# A nanobody against a Sphingomonas DUF2147 protein

A phenylalanine on a loop of the target, a DUF2147 domain-containing protein from Sphingomonas, marks one side of the site this nanobody covers. Beside it lie strands bearing both hydrophobic and charged residues. All structures and binding effects here come from prediction, not measurement.

Target sequence: MIDVILTLLAAAQAAAPVAAPTTIEGQWHNLTNSVEVRIGPCGKALCGWATRASPEAEAAAKNGGTSELVGTMLLRDMTPAGKNRWTGTLFVPDRDITVWASVALADPGTITMRGCLVPNFICKSQTWKRR

Starting nanobody: QVQLQESGGGLVQAGGSLRLSCATSTHIFSLDWVAWFRQAPGKEREFVAVLRLEDGATDYANSVKNRFTISRDNAKNTVYLQMNSLKPEDTAVYYCAAERDDSGSIFPFSSINWGQGTQVTVSS

Modelled complex:
């Protein structure tokens, strides 16, 4: 009498590694808290859209030709450009220009948003905080 | 409040030259920089050339390098764009822009002042 014992090996299902949050994805506001931007995926890159704006910021954008600031894509085609750094373009809605952009993650709650007329020439920087 | 007035636009044959002028309403040394932008129909306004007034440094868009030269006449409070070897793709409205060092901007470059623009048309 031969009993065939069928032993089922349960493979322990390793939990998939939780992807670290993309370091600049999320909700960000400028220091005056007049504009909020959501940074998130747009194809294989990251983009940023205005999600909240003060009445003053909306009026400034309207004067520049952007009738509704909220919903406008401000950061475009941001791709990795080194450690904690992304580059692409920035739309400036109150002046109706697009400039070269660099975003650097200074710490988990802080980015430096930098716009230049050409890379590394005639630049302006702003600090933005995670919401 | 800086007012800018462009002039010198017109129709020119491909391969030709044209000089644009940007007169400023204030003493030119009160400005940080003066630049030229252009806008073709259906396109966003794009950078062409910039002059930093403190040190005279200049830079250009790649599409105009070695063909366009930005310069100034301090006595006339005027910035020029010399455009040589013009191509049909240079056809656009050309805008003068300037910024005085002014804080309180909502976005980078929110303190830019614009001229009204001058049309440049390059025929083939």

Numbering is sequential along each chain, not an antibody scheme. Mutations are always in the binder, and each candidate is built on the best design so far and compared with it.

## CDR2 and CDR3 across the site

In CDR2, R52 rests on target F121 and I122; in CDR3, E99 forms a salt bridge with target K124. Is the R52L+E99P candidate a poorer binder than the starting design?

Prediction: Yes, a much poorer one. L52 only grazes target I122, P99 has no stable partner, and the pose shifts. The shorter reach, the lost charge or proline's rigidity could each contribute.

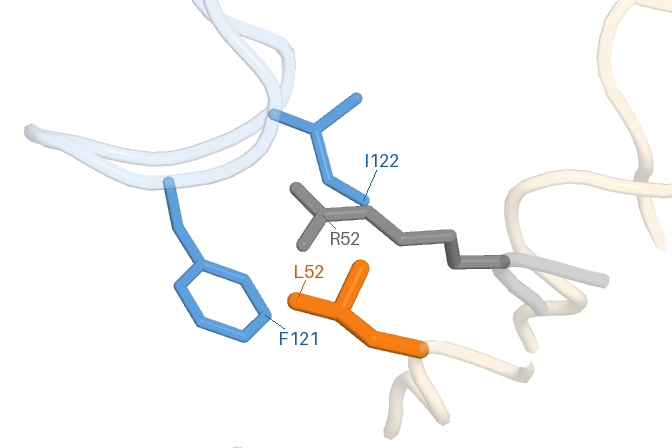
R52L near target F121 and I122, with the old side chain in gray, the new one in orange and target residues in blue. Only one of the repeated predictions is pictured each time, with dashes for its possible hydrogen bonds; the text counts only contacts that most of the models share.

CDR3's F109 nestles among target V99, G115, C116, L117 and I122 through K124, while S111 brushes target R95. Suppose F109Y+S111Y were present. Would binding weaken?

Prediction: Yes, it would. Y109 hydrogen-bonds to the target backbone at G115 and I122, but binder P108 leaves target L90 and Q126. Y111 still only brushes R95. Accommodating the hydroxyl at 109 may displace the loop.

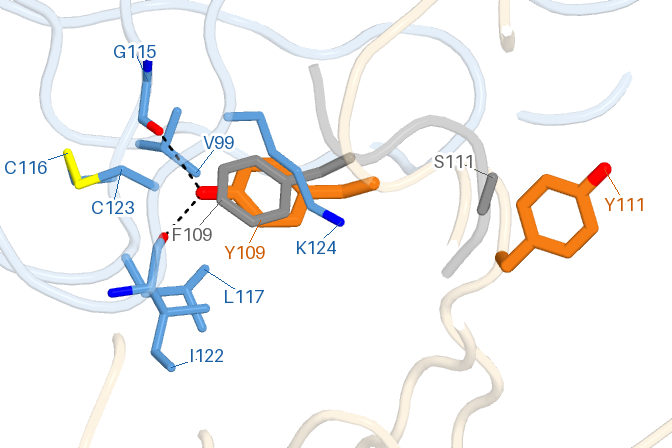
F109Y+S111Y beside target V99, G115, C116, L117, I122, C123 and K124.

S110 hydrogen-bonds to target D94 and, through its backbone, to R95, which S111 skims. Does S110W+S111D reduce affinity?

Prediction: Yes, it reduces it. D111 gains a salt bridge with target R95, but W110 gives up the D94 bond and reaches target V92, G115, C116 and K124. Binder F109 loses target V99, C116 and L117, suggesting that the tryptophan competes for its space.

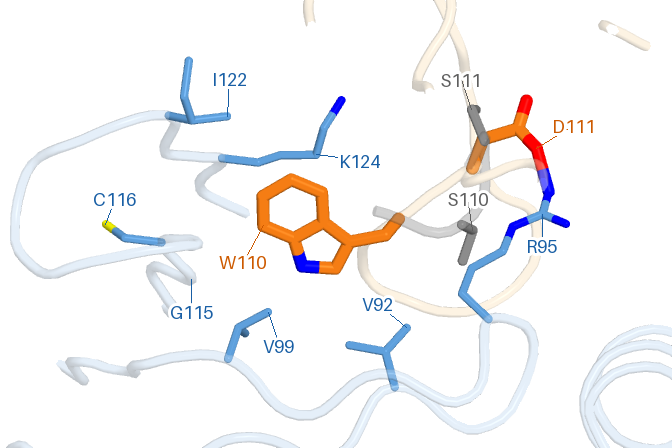
S110W+S111D with target V92, R95, G115, C116 and K124.

D59 in CDR2 lies against target V118 and F121, and P108 in CDR3 against target L90 and Q126. Is the D59T+P108S candidate a poorer binder?

Prediction: Yes, far poorer. T59 keeps the same partners. S108 hydrogen-bonds to target Q126 but leaves L90, and its binder neighbors I106 and F107 lose contacts too. Proline's compact, rigid ring may help hold this turn in shape.

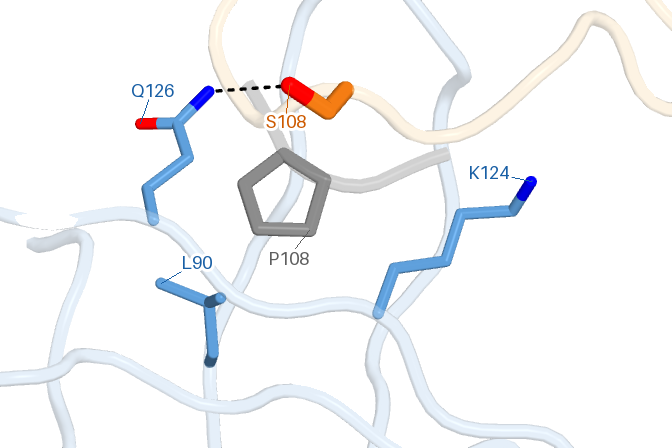
P108S near target L90, K124 and Q126.

Binder A57 touches target F121. Binder I106 touches the target's own A57 and makes a backbone hydrogen bond to target Q126. With A57I+I106P, would binding suffer?

Prediction: Yes, greatly. Both new residues keep those contacts, yet binder R52 loses target I122, F107 loses target V35, and P108 loses target L90. Bulk at 57 or stiffness at 106 may unsettle nearby packing.

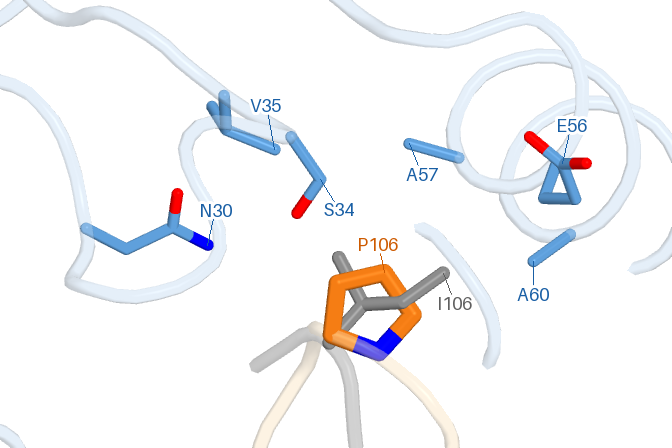
I106P beside target N30, V35, A57 and A60.

D59 contacts target V118 and F121, and S110 bonds to target D94 and R95. Does D59L+S110Y lower affinity?

Prediction: Yes, sharply. L59 keeps its partners, but Y110 retains only the backbone bond to R95, and binder F109 slips off target C123 and K124. A large ring at 110 again seems to disturb its neighbor.

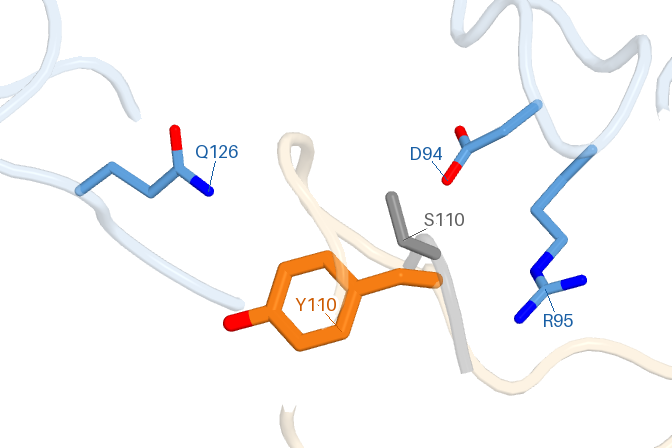
S110Y with target D94, R95 and Q126.

## CDR3 along the target's strands

I106 meets target A57 and Q126, while F107 lies on target V35, L69, L74 and P93. Is the I106T+F107L candidate a poorer binder?

Prediction: No, it is a better binder, and both mutations are carried forward. T106 touches target V35 and hydrogen-bonds to D94 and, through its backbone, to N30. L107 settles on target V92 and W128. The smaller pair probably lets the loop seat differently, though neither mutation is tested alone.

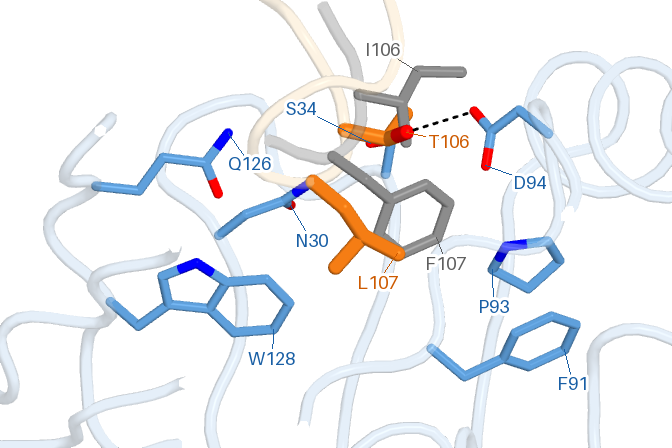
I106T+F107L among target N30, P93, D94, Q126 and W128.

G104 has no stable target partner, whereas F109 fills the pocket around target V99, L117 and I122. Suppose G104S+F109E were present. Would the nanobody bind less well?

Prediction: Yes, much less well. Neither new residue holds a contact, and the pose shifts. A carboxylate is probably too costly to bury in this largely nonpolar pocket.

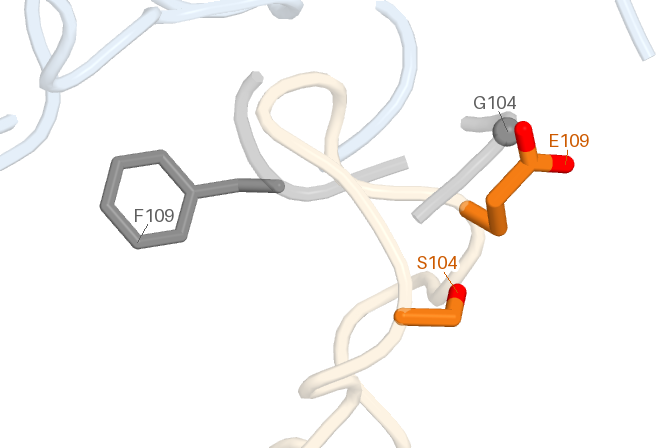
G104S+F109E, with the old binder laid onto the new pose and no target residue close enough to draw.

T106 engages target N30, V35 and D94, and P108 sits on target L90 and Q126. Does T106L+P108L reduce affinity?

Prediction: Yes, by a large margin. L106 touches target V35 and A57 but loses its hydrogen bonds. L108 spreads across target L90, R114 and K124 through Q126. The wider contact may not repay the loss of proline's constraint on the loop.

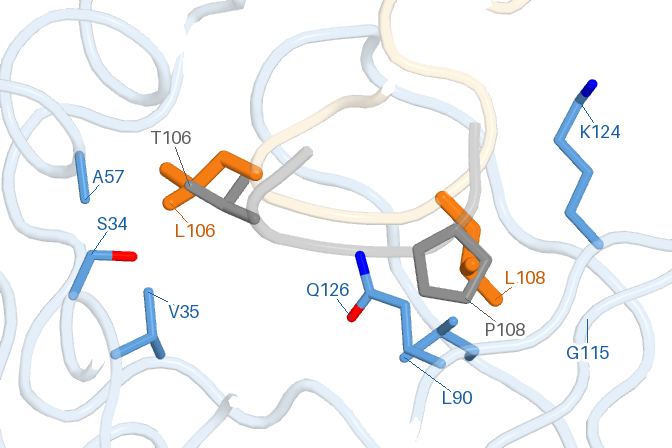
T106L+P108L near target V35, A57, L90, K124 and Q126.

S105 makes a backbone hydrogen bond to target Q126. I112 makes one to target R95 and also touches L117. Is the S105A+I112L candidate a weaker binder?

Prediction: No, a stronger one, so both mutations stay. The backbone bonds persist and L112 now leans on target R95. Binder F37 gains target I97 and P108 gains target M113, although binder D102 loses its salt bridge to target K124. Snugger packing may explain the gain.

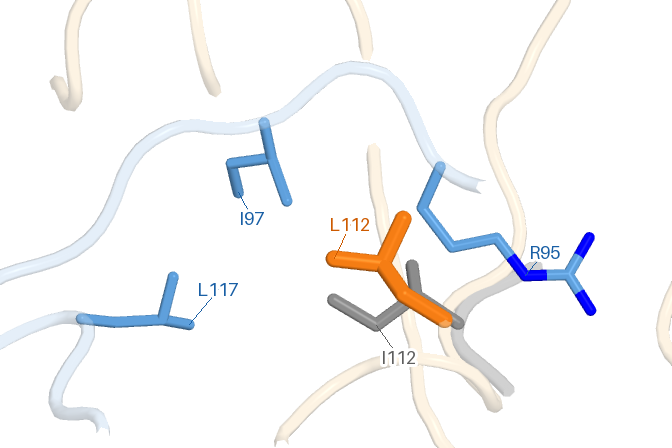
I112L with target R95, I97 and L117.

S110 bonds to target D94, and both S110 and L112 hold target R95 through their backbones. Would S110T+L112W make this a poorer binder?

Prediction: Yes, a far poorer one. T110 loses the D94 bond, as tryptophan and tyrosine did. W112 adds target I97 and L117, but binder R52, T106 and P108 each give up a contact. The extra bulk may pry at the interface.

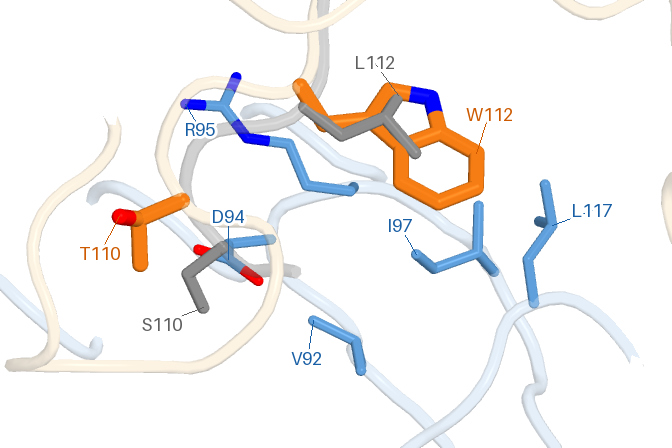
S110T+L112W beside target D94, R95, I97 and L117.

D102 currently has no stable partner, while L107 rests on target V92 and W128. Does D102R+L107S cost affinity?

Prediction: Yes, a great deal. R102 finds no partner either, and S107 merely grazes target Q126. Serine is probably too small and polar to cover the hydrophobic patch.

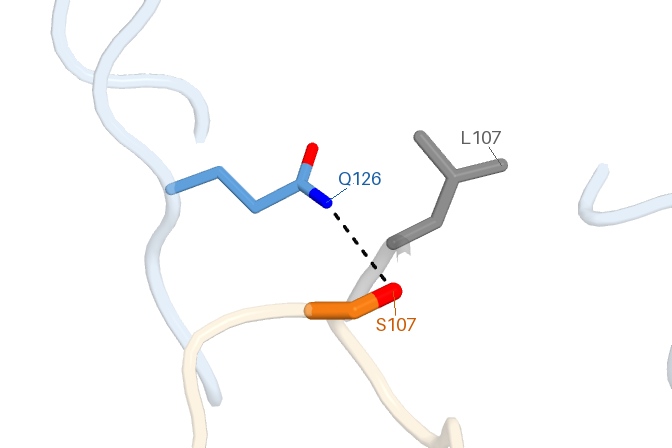
L107S near target Q126, with the old binder laid onto the new pose.

D59 now touches target F121, and F109 occupies its pocket beside target L117 and I122. Is the D59F+F109E candidate a poorer binder?

Prediction: Yes, much poorer. F59 reaches target V118 as well as F121, but E109 has no lasting contact and the pose shifts. Seeing this with two different companion mutations points to F109E as the likely cause.

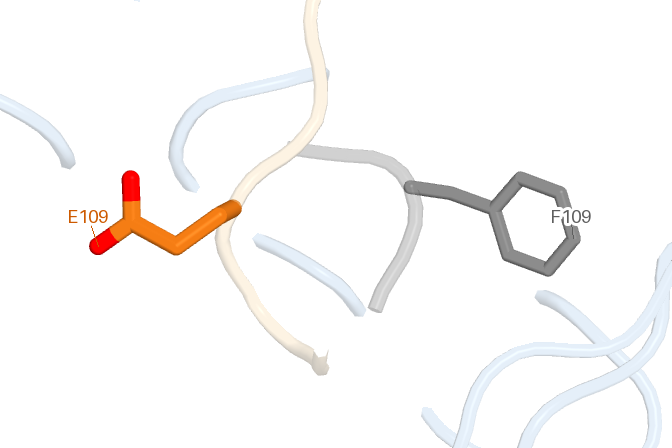
F109E, with the old binder laid onto the new pose and no target residue near enough to show.

## CDR1 and the surrounding contacts

D32 in CDR1 forms a salt bridge with target K124, and L112 holds target R95. Suppose D32Y+L112W were present. Would binding weaken?

Prediction: Yes, markedly. Y32 touches K124 but cannot pair with its charge. W112 adds target I97 and L117 while losing the backbone bond to R95. Both the missing salt bridge and crowding at 112 are plausible causes.

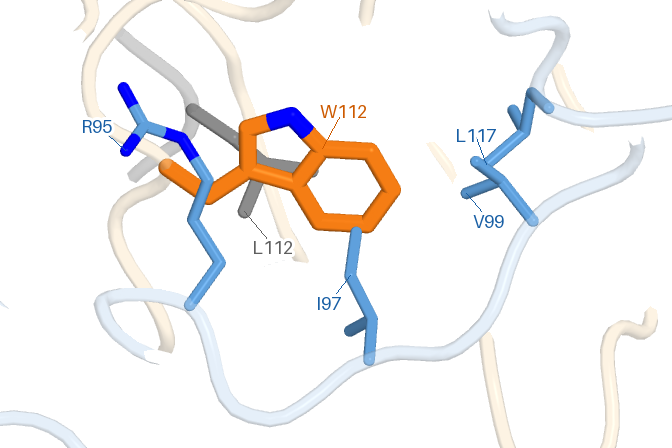
L112W among target R95, I97, V99 and L117.

W33 lies on target L117 and I122, and binder A57 on target F121. Does W33F+A57S reduce affinity?

Prediction: No, it raises it, and both mutations are kept. F33 and S57 retain those partners. Binder F47 gains target L117, D59 gains target V118, and W114 trades a hydrogen bond to target R95 for packing against it. The smaller ring at 33 may let this face settle closer.

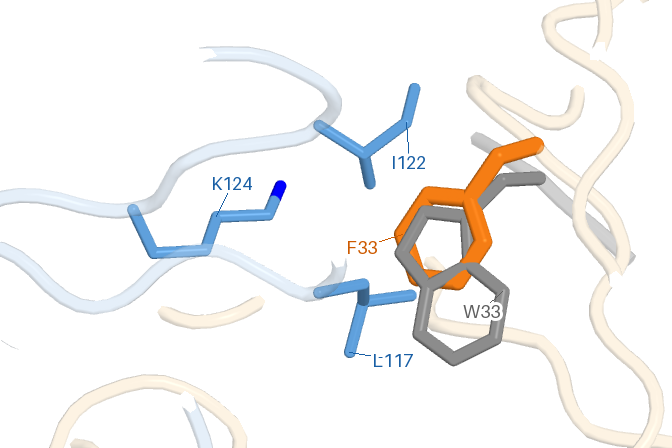
W33F beside target L117, I122 and K124.

D59 touches target V118 and F121. T106 touches target V35 and bonds through its backbone to N30. Is the D59S+T106I candidate a poorer binder?

Prediction: No, a roughly equivalent one, and the best design so far stands. The contacts persist, and I106 adds target A57. Neither the charge at 59 nor the hydroxyl at 106 appears essential here.

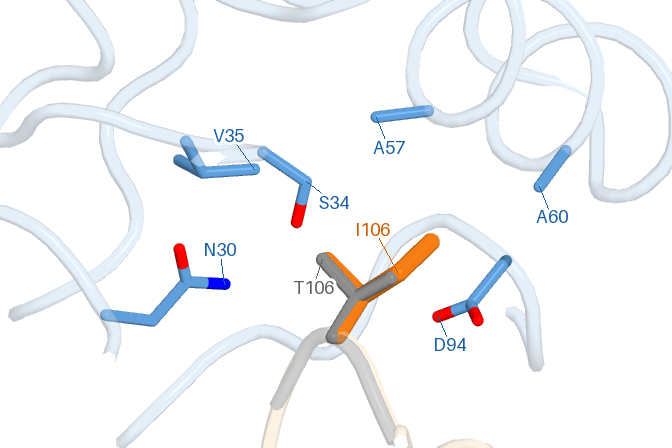
T106I with target N30, V35, A57 and D94.

F33 rests on target L117 and I122, and D59 on target V118 and F121. With F33W+D59L, would the nanobody bind less well?

Prediction: Yes, less well. Both positions keep their partners, but binder F47 loses target L117 and W114 returns to hydrogen bonding with target R95. This reversal suggests phenylalanine fits better at 33, though L59 may share the cost.

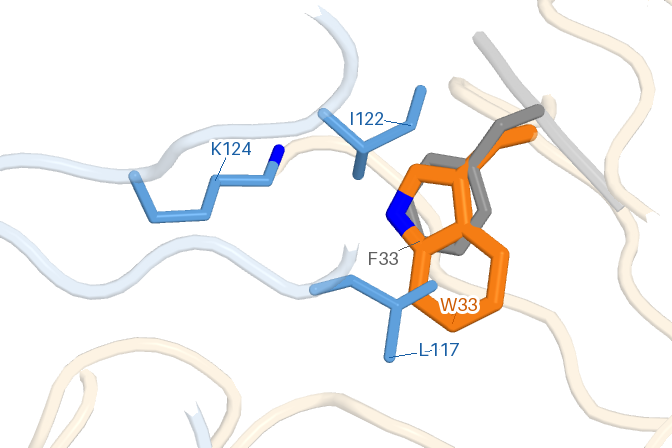
F33W near target L117, I122 and K124.

## What this target wants

The best design overall carries W33F+A57S+S105A+I106T+F107L+I112L. Its interface is modelled with confidence, and it is predicted to bind far better than the start.

Final nanobody: QVQLQESGGGLVQAGGSLRLSCATSTHIFSLDFVAWFRQAPGKEREFVAVLRLEDGSTDYANSVKNRFTISRDNAKNTVYLQMNSLKPEDTAVYYCAAERDDSGATLPFSSLNWGQGTQVTVSS

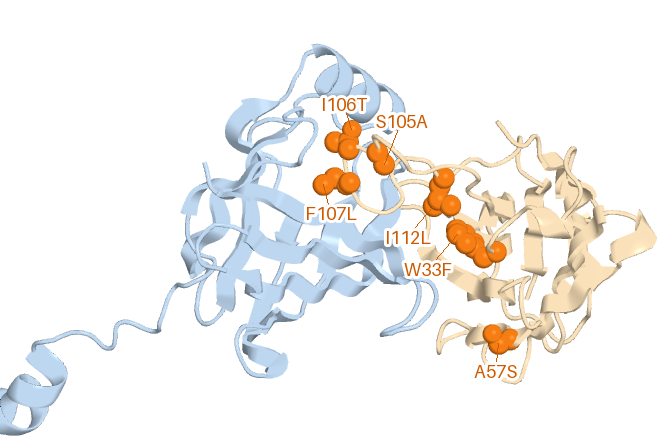
The final complex, with the target in pale blue, the binder in pale orange and side chains that differ from the start as orange spheres.

Because mutations come in pairs, preferences at single positions remain inferences. The predictions favor a hydrophobic CDR3 core: phenylalanine at 109 in the pocket by target V99, L117 and I122, proline at 108 against target L90, and leucine at 107 on target V92 and W128. Serine at 110 suits target D94, and leucine at 112 suits target R95. Threonine or isoleucine can serve at 106.

Around that core, they favor phenylalanine at 33 on target L117 and I122, with arginine at 52 and small residues at 57 and 59 against target F121. Binder D32, E99 and D102 supply acidic partners for target K124. The framework, never mutated here, adds E44 against target R76 and aromatic rings at 37, 47 and 114 against target I97 and L117.

The predictions argue against charge at 109, serine at 107, replacing proline at 108, bulky rings at 110 or 112, and removing the acids at 32 or 99. On this surface, a larger side chain that touches more of the target often costs its neighbors their fit.